Side chains at a minibinder interface with a phosphopantetheine attachment site

The starting design is an 80-residue minibinder that rests its first and third helices against the target, a phosphopantetheine attachment site from Micromonosporaceae, possibly one domain of a larger protein. Every structure here, and every verdict on whether binding rises, falls or holds, is computed rather than measured.

Target sequence: MSVDVAALQKEAIEWVREWNEDDLPVELDADTPLLAKGLLDSMGMVAFVSFLEERFDLRFDFTSFVPGPNASIRTLLDHCLGR

Starting design: SLEEKVEVIDEKGDAFLKEVLKEHPNDSLEEWKSYAKDVFDGLREEYKDDEELEEALVEIESLYHDVLHVFKVRHWKQNN

Here is the predicted structure of the unmutated complex.
């Protein structure tokens, strides 16, 4: 199945912007570290991962992917898409 | 440089995350934080003369606590 990664990234970016009520501490793109740069806290990251799973019918696998505090939209989506 | 040392610390922190999730998946968040403290105590000793890095290590360890919290909540959700 072909997947439009750029469109997924755009949706994810908009979700993170909404989480922050458009009051961002740094510039946000697909490569911005979400926890380390303060775009999400732990509760925000839980909610974001849940959003990715429901919106894109995806599943995180703890045994194959361990995002650290520098995880970005790109690294999370690449993991969820098996890339 | 500070950036290079932070990269090494992040690599060790990420390796620790893989180990704890693989070897101790059902331990409590408090136990996971205790394991993290052992790792970061070792890093603090290794870099004990680097004041700028000492401040960064406090923040980095706190970020790893946040990551552990994310994984513990998700792990609990997947098993219940």
């Amino acid at each position: 199945m072909s997947v439009d990664v750029a469109a997924l990234q755009k949706e994810a970016i908009e979700w993170v912007r909404e989480w922050n009520e458009d009051d961002l501490p740094v510039e946000l793109d697909a490569d911005t570290p979400l926890l380390a740069k303060g775009l999400l806290d732990s509760m925000g990251m839980v909610a974001f991962v849940s959003f990715l799973e429901e919106r894109f019918d995806l599943r995180f696998d703890f045994t194959s992917f361990v995002p650290g505090p520098n995880a970005s939209i790109r690294t999370l989506l690449d993991h969820c898409l098996g890339r | 440089s500070l950036e290079e040392k932070v990269e090494v610390i992040d690599e060790k922190g990420d390796a620790f995350l893989k180990e704890v999730l693989k070897e101790h998946p059902n331990d409590s968040l408090e136990e996971w934080k205790s394991y993290a403290k052992d790792v970061f105590d070792g890093l603090r000793e290794e870099y004990k003369d680097d004041e700028e890095l000492e401040e960064a290590l406090v923040e980095i360890e706190s970020l790893y606590h946040d990551v552990l919290h994310v994984f513990k909540v998700r792990h609990w959700k997947q098993n219940n």

Helix 3 supplies most of the interface. Binder H69, V70, V73 and R74 follow the target helix that runs from S42 to E53, while binder L63, Y64, V67 and F71 meet target loops, chiefly the stretch from F62 to P69. Binder Q78 hydrogen-bonds to the backbone of target F60. On helix 1, binder L17, K18 and L21 gather around target V66, and binder D10 hydrogen-bonds to target N70. Each design below mutates the current lead, which is initially this starting binder.

1. We try K77R, and modelled binding holds steady. The lysine only grazes target S50, and the arginine only grazes target V46 and S50. Exchanging positive side chains at the rim seems to matter little, and K77 stays.

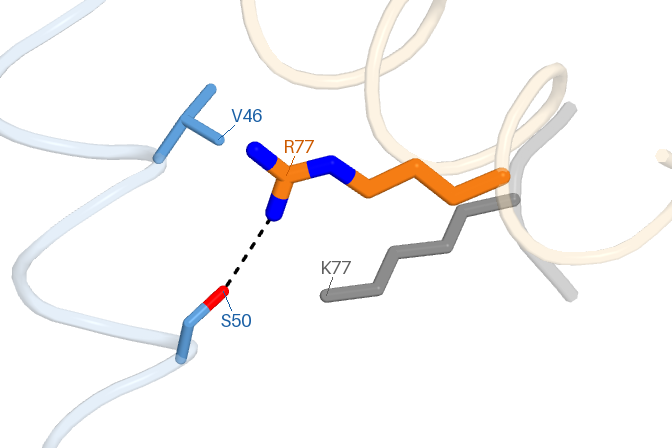
K77R beside target V46 and S50, with the old side chain gray, the new one orange and target residues blue. The close-ups each come from a single predicted structure, whose polar contacts are dashed; the text follows the consensus of the predictions, so the two can differ.

2. After V70A, the binder is predicted to bind far more loosely. Valine sits against target S42, M45 and V46, whereas the alanine variant cannot be placed reliably on the target. Lost nonpolar contact may be the cause in this sequence context, but there is no dependable structure to check. The mutation is dropped.

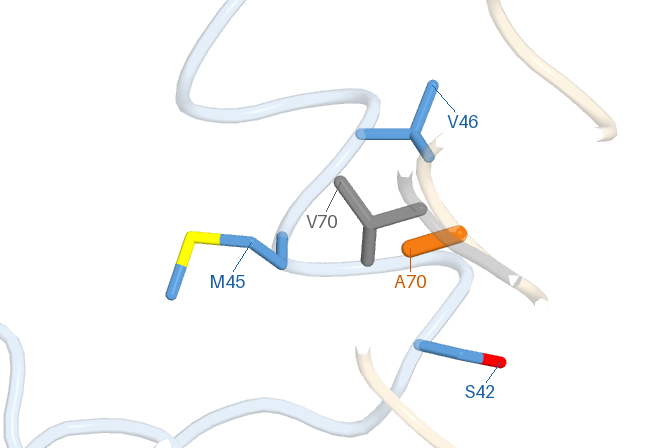
V70A with target S42, M45 and V46.

3. Variant D10E shows a predicted gain in affinity. Both acids hydrogen-bond to target N70. The longer glutamate might reach it more comfortably, although the contacts themselves do not explain the gain. This design becomes the current lead.

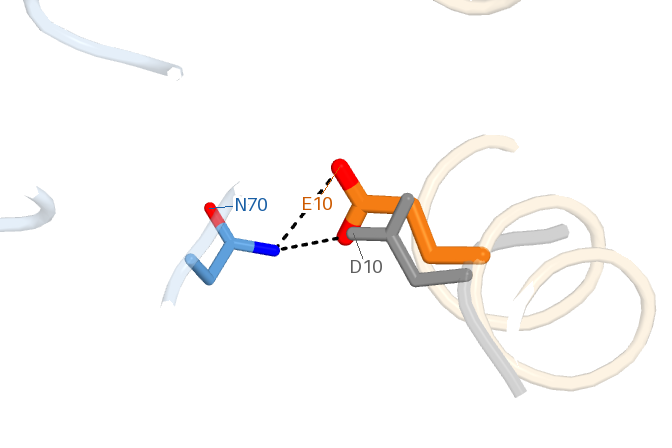
D10E next to target N70.

4. With R74L, computed binding comes out far stronger than for the current lead. Arginine lies against target V49 and F62; leucine keeps these partners and adds target V46. The patch is hydrophobic, so a compact nonpolar side chain plausibly covers it without the cost of partly burying a charge. The current lead now carries E10 and L74.

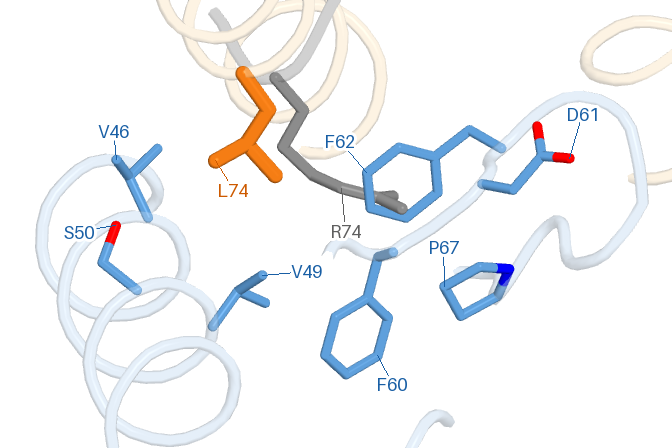
R74L among target residues including V46, V49 and F62.

5. We try K77Y, and modelled binding is about unchanged. The lysine's hydrogen bond to target S50, present in this lead, gives way to a light tyrosine contact with target V46. Meanwhile, target S42 trades a hydrogen bond with binder H69 for one with the backbone of binder D66. These shifts may roughly balance, and K77 is retained.

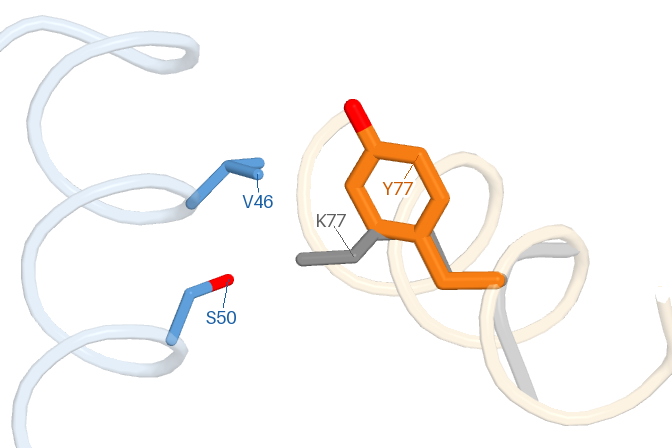
K77Y near target V46 and S50.

6. After F71V and Q78M, the binder is predicted to bind more loosely. Phenylalanine spans target F62, V66 and P67, but valine scarcely reaches V66. Glutamine hydrogen-bonds to the backbone of target F60 and, through its own backbone, to target R59; methionine merely brushes target F60 and F62. Binder K18 and L21 also leave target V66. Either mutation could be responsible, and neither is kept.

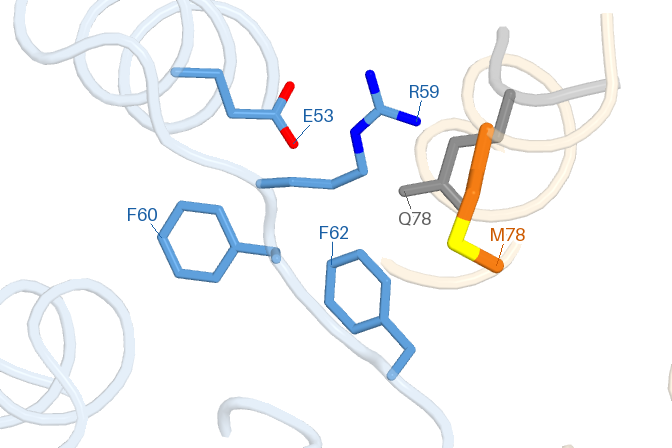
Q78M with target E53, R59, F60 and F62.

7. The variant with E10L and L21A shows a large predicted loss in affinity. Leucine cannot reproduce the glutamate's hydrogen bond to target N70 and only skims target P69 and N70. Alanine loses the hold that binder L21 has on target V66. A polar and a nonpolar contact vanish together, so their costs cannot be separated. The current lead stands.

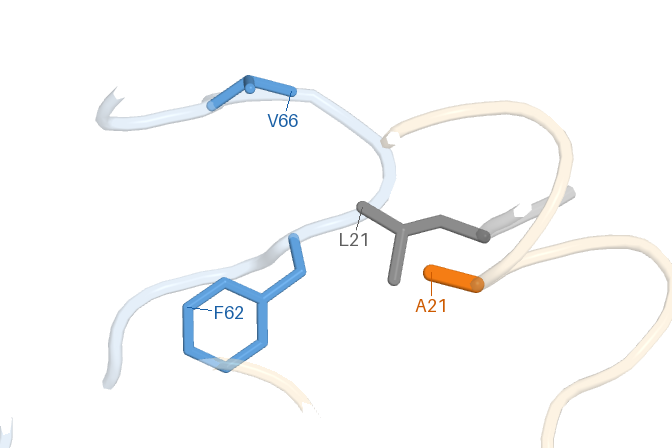
L21A near target F62 and V66.

8. With D66T, predicted binding is about equal to that of the current lead. Aspartate hardly meets target S42, whereas threonine settles against target L35 and S42. Its methyl group is a reasonable neighbour for leucine, yet the added contact brings no evident benefit. Binder D66 stays.

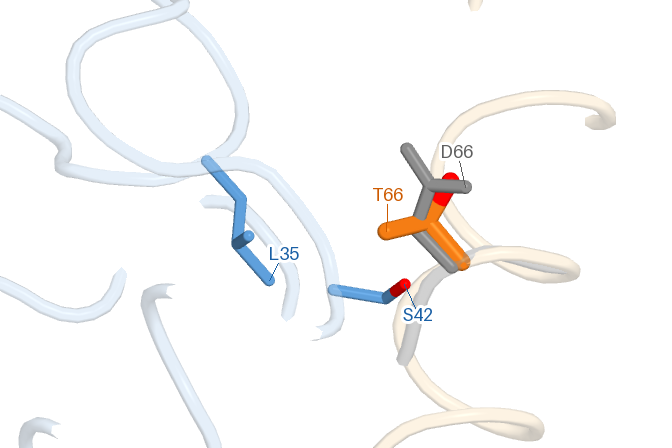
D66T beside target L35 and S42.

9. We try L17F, and modelled binding drops sharply. Both side chains rest on target V66, but with phenylalanine present, binder L21 loses its contact there. The larger ring may crowd the group around this small valine, and a new contact between binder Q78 and target F62 apparently fails to compensate. Binder L17 is retained.

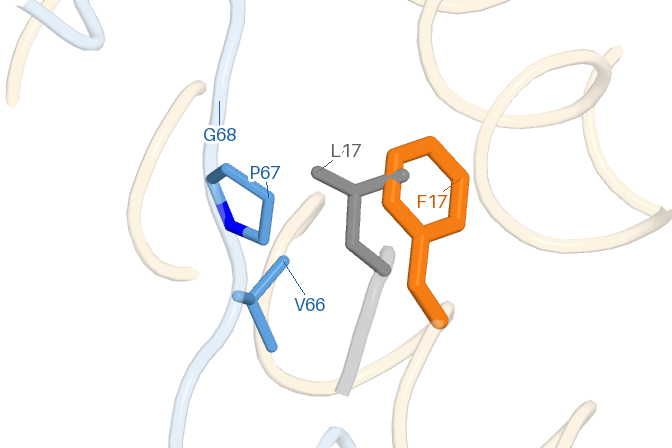
L17F with target V66, P67 and G68.

10. After L74Y, the binder is expected to bind more loosely. Tyrosine keeps target V49 and F62 and adds hydrogen bonds to target E53 and the F60 backbone, but gives up the leucine's contact with target V46. Hydrogen bonds must repay the cost of removing water from their partners, and here a close nonpolar fit seems worth more. Leucine stays.

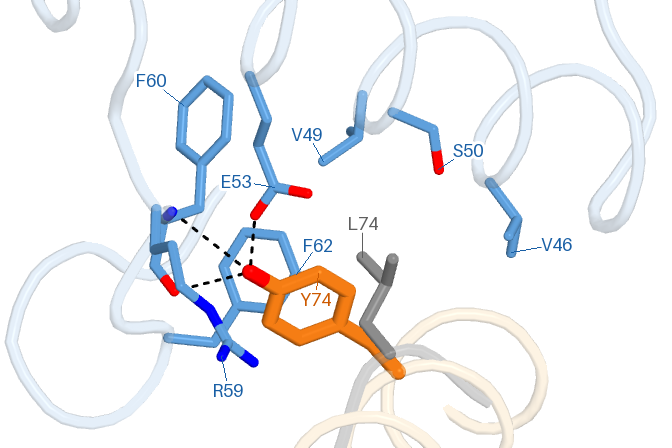
L74Y among target residues including V46, V49, E53, F60 and F62.

11. The variant with D66T and Q78K shows a computed loss in affinity. Threonine again meets target L35 and S42. Lysine stays against target R59 and forms a salt bridge with target E53, but the hydrogen bonds to target R59 and the F60 backbone disappear. Since D66T alone is neutral in design 8, Q78K is the likelier cause, perhaps because a salt bridge poorly replaces those bonds. Neither mutation is adopted.

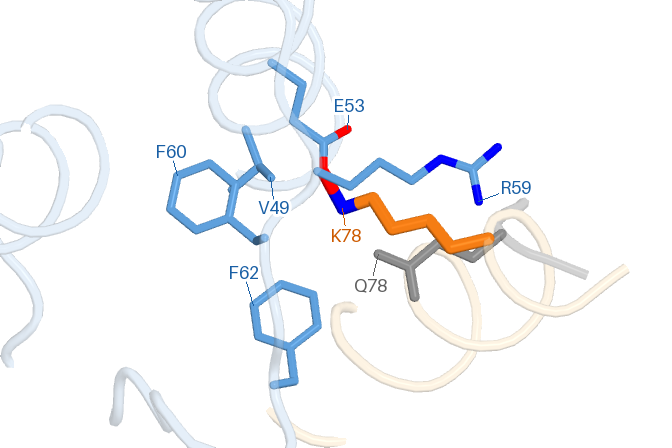
Q78K with target V49, E53, R59, F60 and F62.

12. With E10D and V70A, predicted binding comes out stronger than for the current lead. Aspartate preserves the hydrogen bond to target N70, and alanine keeps target S42 and M45 while releasing V46. The backbone of binder D66 gains a hydrogen bond to target S42, and binder V67 loses target G68. Both mutations enter the current lead.

Designs 2 and 3 would each suggest the opposite outcome. Notice, however, that this sequence differs from design 2 only in having L74 in place of R74. One reading is that leucine anchors the helix well enough for a smaller residue at binder position 70 to settle favorably, although the two new mutations are not tested separately in this background.

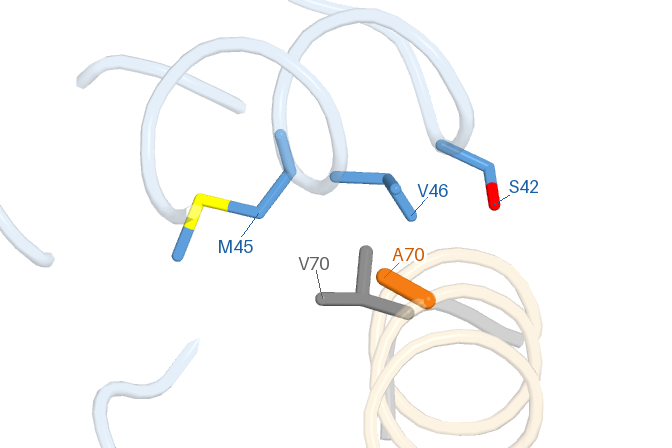
V70A beside target S42, M45 and V46.

13. We try H69L with L74R, and modelled binding falls steeply. In the current lead, histidine leans on target S42 and leucine covers target V46, V49 and F62; the variant has no trustworthy placement. Returning a charge to the hydrophobic patch is a plausible cause, consistent with designs 2 and 4, though H69L may contribute. Both are discarded.

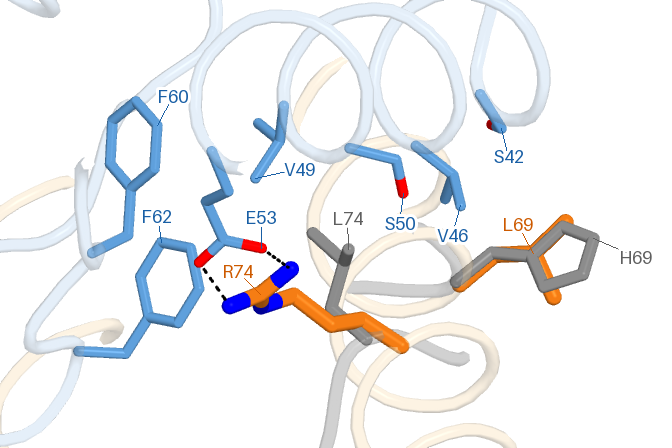
L74R and H69L with target residues including S42, V46, V49 and F62.

14. After L21F, the binder is expected to bind about as before. The side chain shifts its contact from target V66 to target F62, and binder V67 regains target G68. One hydrophobic contact appears to substitute for another, so the current lead keeps L21.

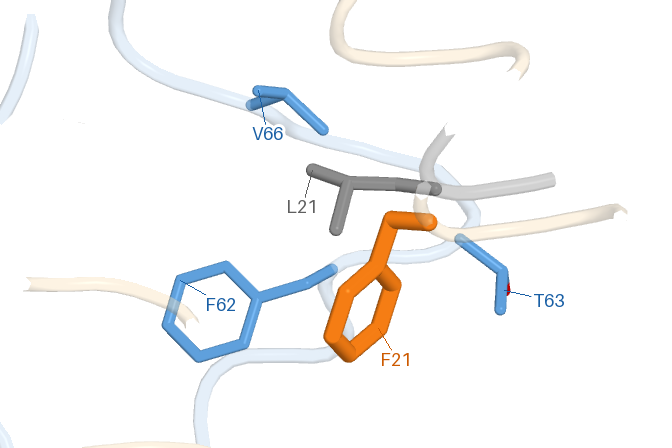
L21F near target F62, T63 and V66.

15. The variant with L21M and A70Q shows a large predicted loss in affinity. Beforehand, leucine touches target V66 and alanine fits against target S42 and M45; afterwards, the arrangement of the complex is too uncertain to read. A long, polar glutamine may not fit where alanine sits, but the methionine cannot be cleared of blame. Neither is kept.

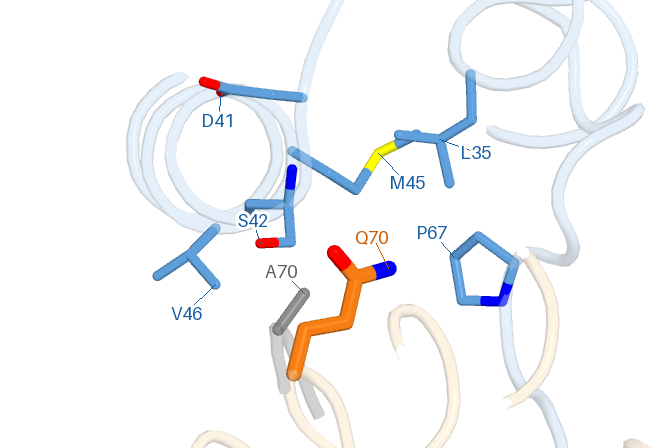
A70Q among target residues including L35, S42, M45 and V46.

16. With H69L and F71L, modelled binding comes out weaker than for the current lead. Binder position 69 still meets target S42, and position 71 still meets target F62, V66 and P67. Binder V67 picks up target G68, while binder Q78 stops resting against target R59. Leucine may fill the loop site less fully than an aromatic ring, but such similar contacts leave the cause open. The current lead is unchanged.

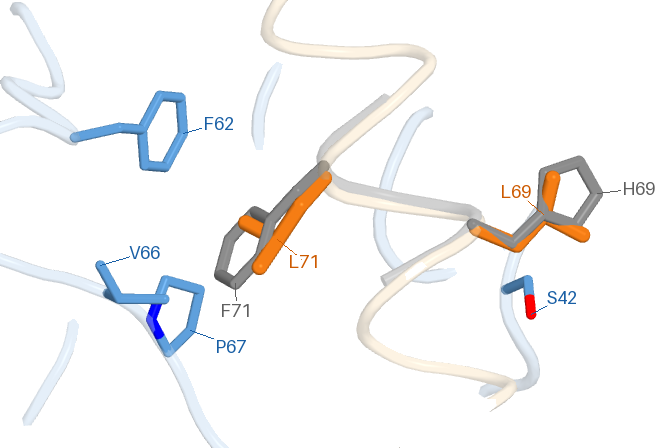
F71L and H69L with target S42, F62, V66 and P67.

The best overall is design 12, predicted to bind far more strongly than the start, with a confidently modelled interface. Because binder position 10 returns to aspartate, its net mutations are V70A and R74L.

Final design: SLEEKVEVIDEKGDAFLKEVLKEHPNDSLEEWKSYAKDVFDGLREEYKDDEELEEALVEIESLYHDVLHAFKVLHWKQNN

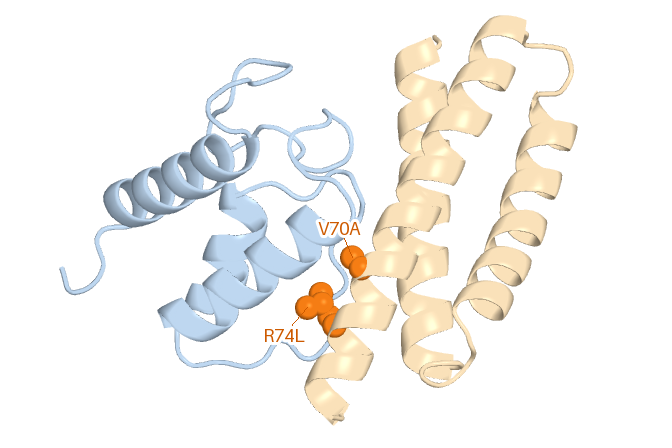
The whole final complex, with the target pale blue, the binder pale orange and the side chains changed by V70A and R74L as orange spheres.

The predictions favor a hydrophobic core on binder helix 3. The clearest preference is for leucine at position 74, over target V46, V49 and F62, rather than arginine or tyrosine. Binder position 70, facing target S42 and M45, suits a small nonpolar residue, with alanine favored only alongside L74. Phenylalanine at binder position 71 appears preferable against target F62, V66 and P67, though that evidence comes from paired mutations. On helix 1, the predictions favor leucine at position 17 and a sizeable hydrophobe, leucine or phenylalanine, at 21.

Around this core, they favor an acid at binder position 10 for target N70 and glutamine at binder position 78 for target R59 and the F60 backbone. Binder positions 66 and 77 tolerate the substitutions tried. The changes to avoid are a charge like arginine's at 74, an aromatic ring at 17 and, less certainly, a long polar residue at 70, smaller residues at 21 or 71, and the loss of the hydrogen bonds at 10 or 78.